Interviewer: The target is UPF0102 protein A2912_02570 from Candidatus Buchananbacteria: MDRLSLGKIGEKYARHYLWWRGYKILTANYRKRFGEVDLICKKGRTVVFVEVKTRRGLAAGWPEEAVTPEKLEKIMAAGLSYLAESRRRSDWRIDVLSILVNDQNQPIEIKHFKDVN

The starting nanobody, numbered sequentially along its chain, is: QVQLVESGGGLVQAGGSLRLSCAASERTLEDYVMGWFRQAPGKEREFVAAIGWIGFLKDYADSVKGRFTISRDNNKNTISLQMNSLKPEDTAVYYCAAMRLSGSPRDEEYYEHWGQGTQVTVSS

Folding the sequences together gives this model.
């Protein structure tokens, strides 16, 4: 049986969605000891650190997409490290991209929660 | 190699409908952003509609919103453009095109593969 990584599927669709909405993807899976960011992209002059949450199911409603304060802190720390390494003095924000896929791993809905920090 | 073939063009009266189809040979379209462009006599080619890998991601030129619907069927390796409430201003050669994730889906310069075009003529 083929077991596809739900995280990889979510990241594939997140990249496409963000590109479609005019974001420029700068890097993916940026990791530091103290945190990581799933996608780092740019919209206009703002650098956006994106947390990608992916769920499989036939749920009738949208899942809760809250990100804990601890997780937000880790995303911010890694994202700011990216800005320092890249010598960028850009405005920044943290977004959450929630992706719901069916049993065939096709996206059936995407919600984009902007500026959650 | 992606080769695109449009079909479904023709002559139709104003207010009528027409459905264009675009099929690919040899390669699946599932990893391509697909677009329709058109060129009227004496005008530059212009964007009409685009559809992403994710089929609910669609974009339309203002002049066709509410009248045209782009769709894709990856099982048949086709995309379609349903054109309703046609006007004489819609008269043009319509082109199907495909791109990878590059620039903007509205900008023809980023589309790598193009069909030969199909003529749509809307009479008054």
């Amino acid at each position: 049986m083929d077991r596809l990584s739900l995280g990889k599927i979510g990241e594939k669709y997140a990249r496409h969605y963000l590109w479609w909405r005019g974001y420029k993807i700068l890097t993916a899976n940026y990791r530091k000891r103290f945190g990581e960011v799933d996608l780092i992209c740019k919209k206009g002059r703002t650098v956006v650190f994106v947390e990608v949450k992916t769920r499989r199911g036939l749920a009738a409603g949208w899942p809760e997409e809250a990100v804990t304060p601890e997780k937000l802190e880790k995303i911010m720390a890694a994202g700011l490290s990216y800005l320092a390494e890249s010598r960028r003095r850009s405005d920044w924000r943290i977004d959450v991209l929630s992706i719901l896929v069916n049993d065939q791993n096709q996206p059936i809905e995407i919600k984009h929660f902007k500026d959650v920090n | 190699q992606v080769q695109l073939v449009e079909s479904g063009g023709g002559l139709v009266q104003a207010g009528g409908s027409l459905r264009l189809s675009c099929a690919a040979s040899e390669r699946t379209l599932e990893d391509y952003v697909m677009g329709w462009f058109r060129q009227a006599p004496g005008k530059e080619r212009e964007f009409v509609a685009a559809i992403g890998w994710i089929g609910f991601l669609k974009d339309y030129a203002d002049s066709v919103k509410g009248r045209f619907t782009i769709s894709r069927d990856n099982n048949k390796n086709t995309i379609s453009l349903q054109m309703n409430s046609l006007k004489p201003e819609d008269t043009a050669v319509y082109y199907c095109a495909a791109m990878r994730l590059s620039g903007s889906p509205r900008d023809e310069e980023y589309y790598e593969h193009w069909g030969q075009g199909t003529q749509v003529t809307v009479s008054s």

Designer: Every structure and outcome here is a computed prediction, not a laboratory measurement.

Interviewer: The first candidate changes the binder's CDR2: W to M at position 53, L to V at 57 and D to F at 59. W53 packs against target K12 and H16, with a backbone hydrogen bond to H16. L57 lies against target Y17 and W20, and D59 grazes W20. Is this a better or a worse binder?

Designer: A far worse one, by prediction, with no reliable placement on the target. Shrinking two packing side chains may cost too much, but the three effects can't be separated.

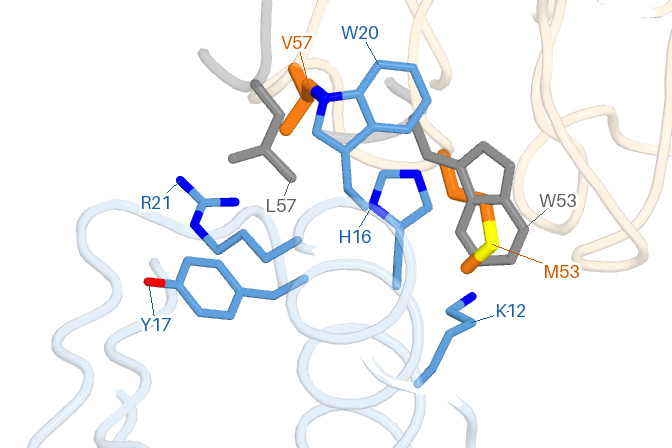
W to M at 53 and L to V at 57 near target K12, H16, Y17 and W20, with old side chains gray, new ones orange and target residues blue. The close-ups each come from a single predicted structure, whose polar contacts are dashed; the discussion ignores those that don't recur across predictions.

Interviewer: Back on the starting design, take G to L at position 52, where the glycine only brushes target H16 and W20. Improvement or liability?

Designer: A predicted liability. L52 packs against both, and binder E30 gains a salt bridge to target K12, but binder W53 loses its K12 packing and its hydrogen bond to H16. The added bulk seems to unseat its neighbor.

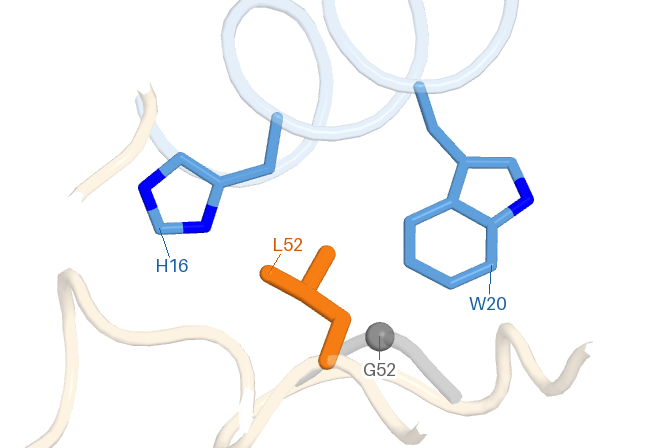
G to L at 52 beside target H16 and W20.

Interviewer: Consider D to N at position 31 in CDR1, G to A at 52 and I to M at 54. D31 skims target K12, G52 skims H16 and W20, and I54 rests on Y13, H16 and P107. Does binding suffer?

Designer: It is predicted to, and the binder's position becomes uncertain. Losing a negative charge near a target lysine could matter, as could reshaping CDR2.

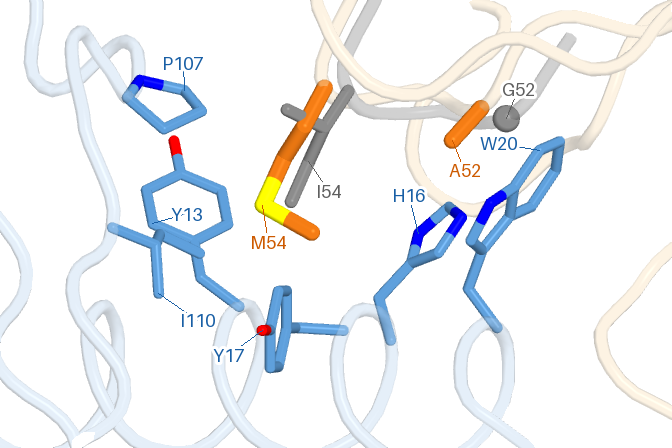
I to M at 54 and G to A at 52 near target Y13, H16, W20 and P107.

Interviewer: Try L to F at position 57 and S to E at 102 in CDR3. L57 contacts target Y17 and W20, while S102's backbone hydrogen-bonds to W19. Is the binder likely to be stickier?

Designer: No, it's predicted to be less sticky. F57 adds target H16 to its contacts, but binder I54 loses H16, and E102 only grazes W19. The ring may crowd the site, or the lost hydrogen bond may be responsible.

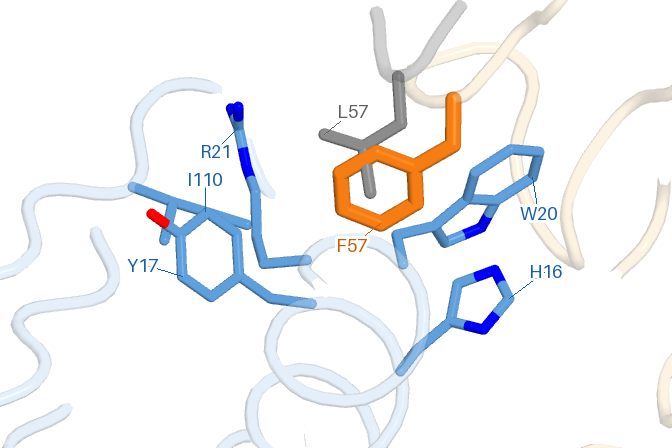
L to F at 57 beside target H16, Y17 and W20.

Interviewer: What about G to I at position 52 alone, replacing that light touch on target H16 and W20? Better or worse?

Designer: Worse in the prediction, with no dependable pose. Leucine, alanine and isoleucine have now each appeared here in a weaker candidate, suggesting that the loop, as it stands, accommodates a side chain poorly.

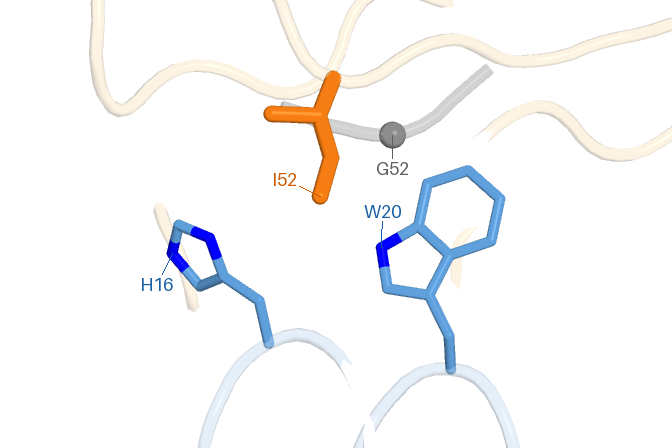
G to I at 52 beside target H16 and W20.

Interviewer: Next are L to P at position 57, L to R at 101 and G to E at 103. L57 meets target Y17 and W20, L101 meets H16 and W19, and G103's backbone hydrogen-bonds to W19. Do these help or hurt?

Designer: They hurt predicted binding badly, leaving no convincing complex. Proline restricts the backbone, and the other two bring charges to an aromatic surface; any could contribute.

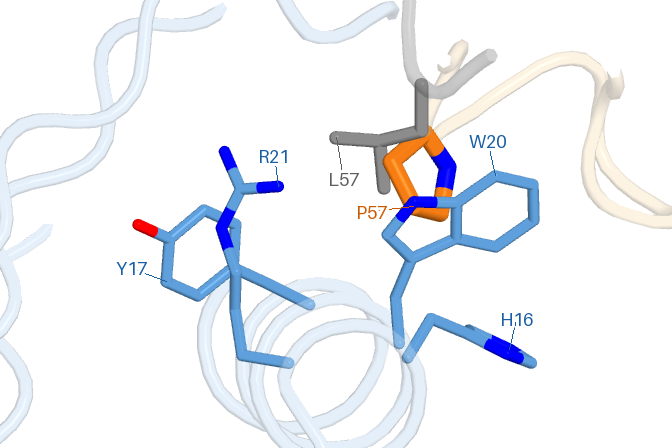
L to P at 57 near target Y17 and W20.

Interviewer: Take P to Y at position 105 in CDR3, where proline sits against target W19 and W20. Does that damage binding?

Designer: It doesn't; predicted binding improves, and this becomes the parent sequence. Y105 touches the same two tryptophans, probably offering their flat rings a broader surface than proline does.

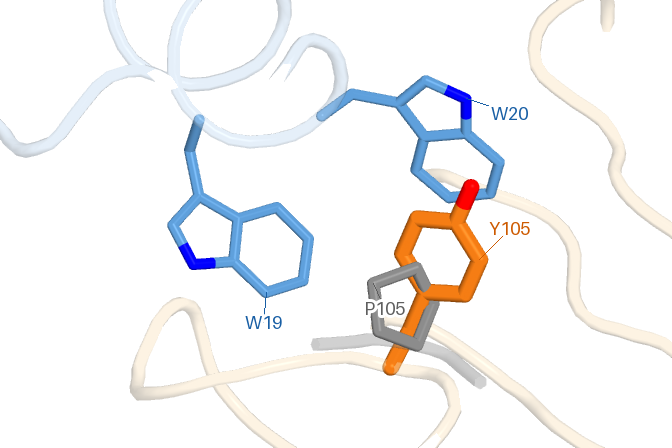
P to Y at 105 beside target W19 and W20.

Interviewer: On that parent sequence, try L to T at position 57 and L to V at 101. The first leucine covers target Y17 and W20, the second H16 and W19. Any stickier?

Designer: No, the expectation is far less sticky, and no clear pose emerges. Both replacements are shorter and branch close to the backbone, so they may fall short of the target's rings.

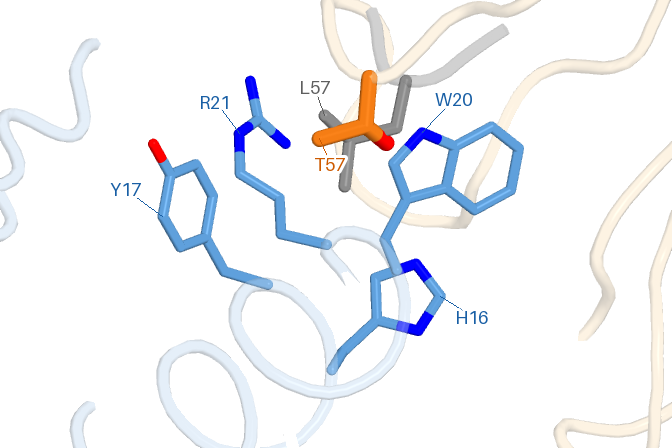
L to T at 57 near target Y17 and W20.

Interviewer: Now F to T at position 56, D to I at 59 and R to S at 100. F56 packs against target I108 and I110, while D59 brushes W20 and R100 brushes W19. Better binder or worse?

Designer: Much worse, as modelled, with no trustworthy placement. F56 has the most packing to lose, but the other changes remove charges that might support the loops. The parent sequence stays.

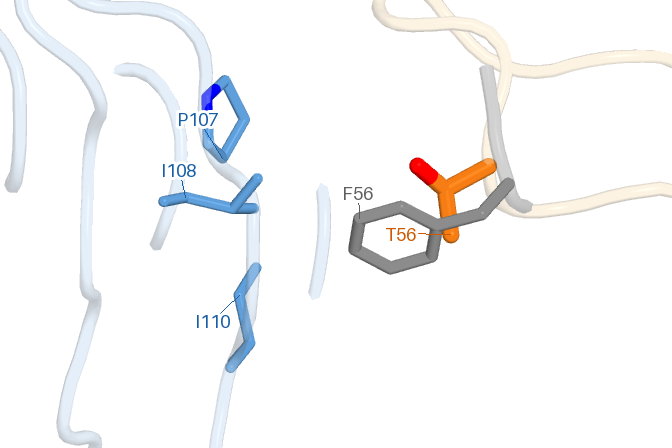
F to T at 56, overlaid on the earlier design's pose, near target P107, I108 and I110.

Interviewer: Consider G to L at position 52, G to L at 55 and S to R at 102. G52 grazes target H16 and W20, G55 has no consistent contact, and S102 now just skims W19. Gain or liability?

Designer: A predicted gain, and all three carry forward. L55 reaches target Y13, H16, Y17, P107 and I110, L52 packs against H16 and W20, and R102 only skims W19. Binder W53 gives up its hold on K12 and H16. Meanwhile, binder E30 forms a salt bridge with target K12, D31 hydrogen-bonds to H16, and V33 reaches W20.

Leucine at 52 hurt on its own earlier, so context matters. L55 plausibly pays for the rearrangement by filling a hydrophobic patch, though its contribution isn't isolated.

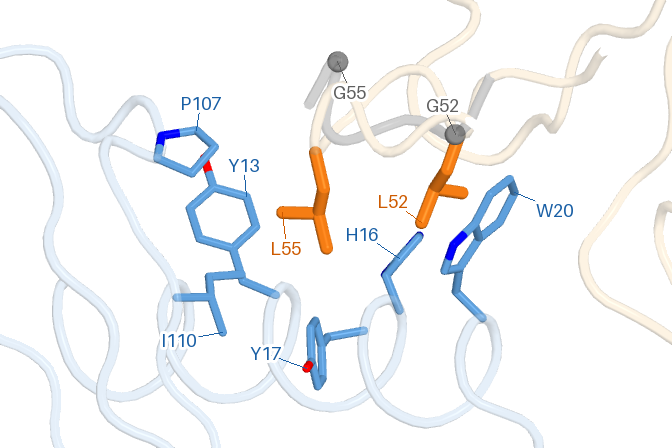
G to L at 55 and 52, with the old binder overlaid on the new pose, near target Y13, H16, Y17, W20, P107 and I110.

Interviewer: From there, try L to Y at position 101 and G to Q at 103. L101 lies against target H16 and W19, and G103 now touches W19 only lightly. Is binding harmed?

Designer: Yes, predicted binding suffers. Y101 and Q103 keep the same contacts, so those don't explain the drop.

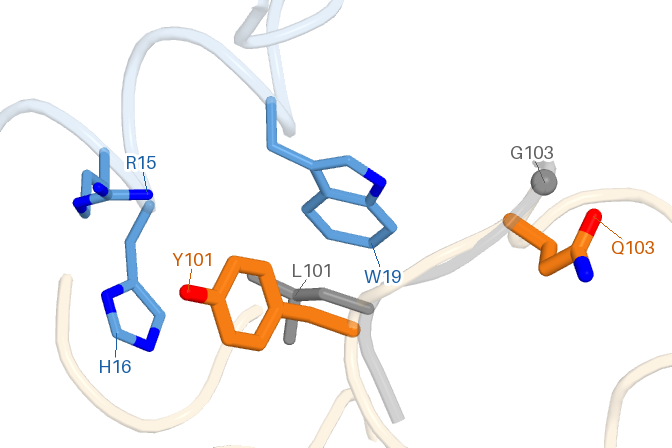
L to Y at 101 and G to Q at 103 near target R15, H16 and W19.

Interviewer: Is K to T at position 58, where the lysine just brushes target W20, likely to make the binder stickier?

Designer: No, predicted binding is about unchanged, and the parent sequence keeps lysine. Threonine brushes W20 too, so this position seems peripheral.

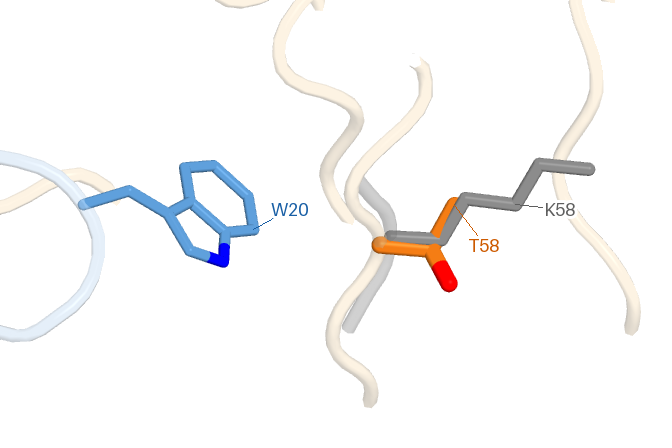
K to T at 58 beside target W20.

Interviewer: Suppose K to T at position 58 comes with F to G at 56. K58 grazes target W20, and F56 no longer has a steady contact. Better or worse?

Designer: Better, by prediction, and both enter the parent sequence. T58 still grazes W20 and G56 makes no steady contact. Since threonine alone was neutral, the glycine probably drives the gain. The contacts don't show why; perhaps its flexibility helps the loop seat L55 and L57.

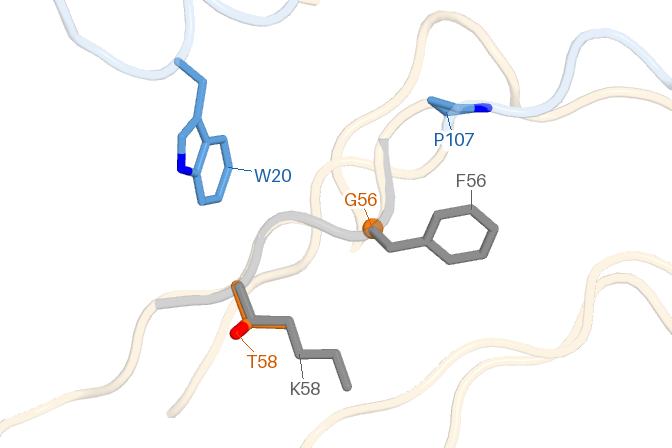
K to T at 58 and F to G at 56 near target W20 and P107.

Interviewer: Next come V to A at position 33 and T to K at 58. V33 packs against target W19 and W20, and T58 skims W20. Improvement or liability?

Designer: Neither; it's predicted to be neutral and isn't kept. A33 retains only W19, and K58 skims W20. Binder L52 now reaches target W19, and G103 regains its backbone hydrogen bond there, which may offset the loss.

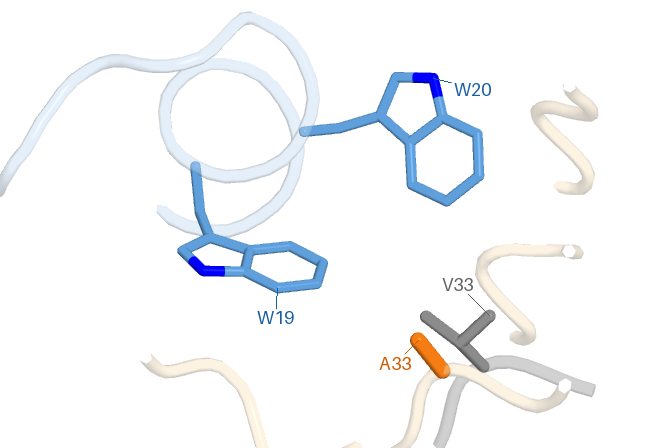
V to A at 33 beside target W19 and W20.

Interviewer: Does I to L at position 54 damage binding? The isoleucine now rests on target K12, Y13 and H16.

Designer: It doesn't; modelled binding is stable, and isoleucine stays. Leucine meets the same three residues, so either branching pattern apparently fits.

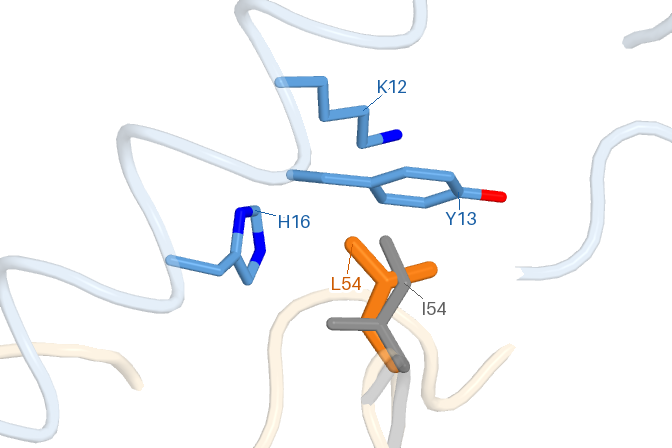
I to L at 54 beside target K12, Y13 and H16.

Interviewer: Take V to W at position 33, L to F at 52 and Y to M at 105. V33 and Y105 both contact target W19 and W20, and L52 contacts H16 and W20. Likely stickier?

Designer: No, far less sticky in the prediction, with no credible pose. Two larger rings may overcrowd the space around target W20, while methionine gives up the tyrosine's flat face.

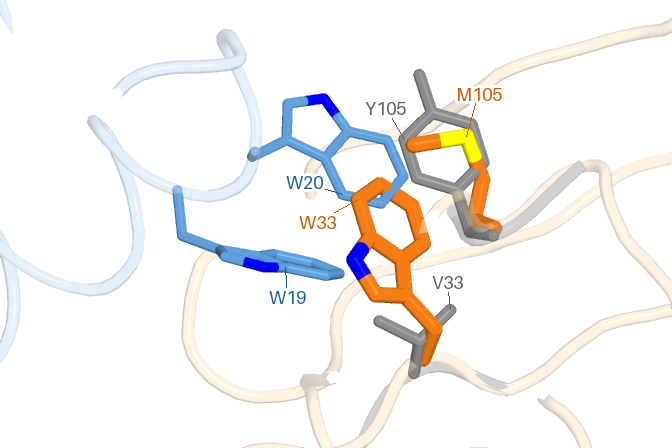
V to W at 33 and Y to M at 105, overlaid on the earlier design's pose, near target W19 and W20.

Interviewer: Now E to Y at position 30, L to G at 57 and Y to F at 105. E30 makes the salt bridge to target K12, L57 covers Y17 and W20, and Y105 covers W19 and W20. Better binder or worse?

Designer: A far worse one, as computed, and its placement is unresolved. Removing the charge pair and the leucine side chain looks costlier than dropping a hydroxyl, but none is tested alone.

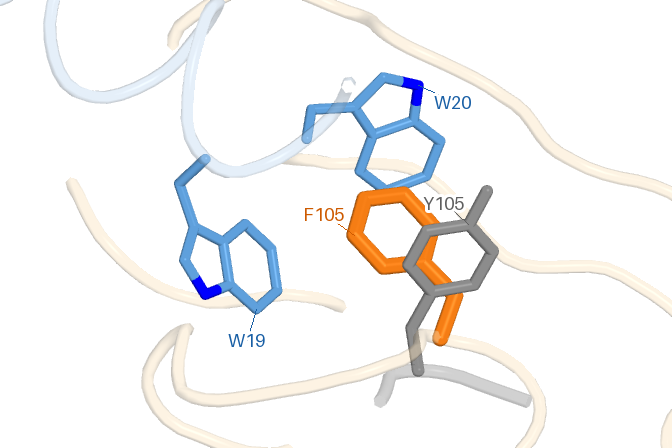
Y to F at 105, overlaid on the earlier design's pose, near target W19 and W20.

Interviewer: Which design comes out best overall?

Designer: The parent sequence carrying L52, L55, G56, T58, R102 and Y105. It is predicted to bind far better than the start, with a confidently modelled interface: QVQLVESGGGLVQAGGSLRLSCAASERTLEDYVMGWFRQAPGKEREFVAAILWILGLTDYADSVKGRFTISRDNNKNTISLQMNSLKPEDTAVYYCAAMRLRGSYRDEEYYEHWGQGTQVTVSS

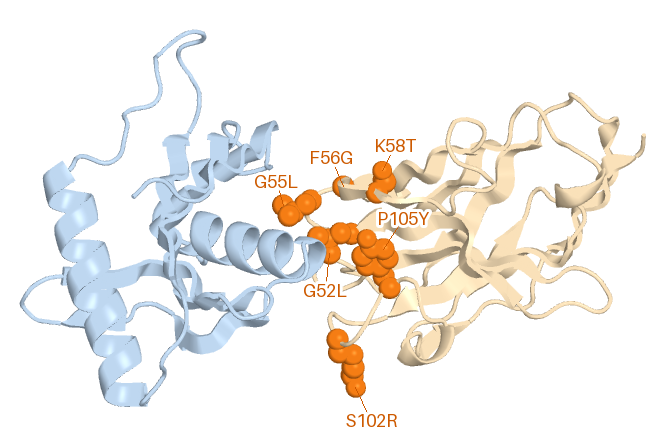
The final complex, with the target pale blue, the binder pale orange and side chains that differ from the start as orange spheres.

Interviewer: What does this target want from a binder?

Designer: The predictions favor hydrophobic coverage of its helical face, especially target Y13, H16, Y17, W19 and W20. In the binder's CDR2, that means isoleucine or leucine at 54, leucines at 52 and 55 together, and leucine at 57, with L55 extending to target P107 and I110. Flexible glycine suits 56 in that arrangement. Target W19 is covered by a small side chain at binder position 33, plus M99, L101 and an aromatic tyrosine at 105. Binder E30 and D31 supply polar partners for target K12 and H16, and D59 rests against W20.

The predictions discourage enlarging 52 alone or crowding target W20 with rings at 33 and 52. Every candidate replacing L57 or L101 also fares worse, though always with other changes present, so keeping both leucines is the cautious choice.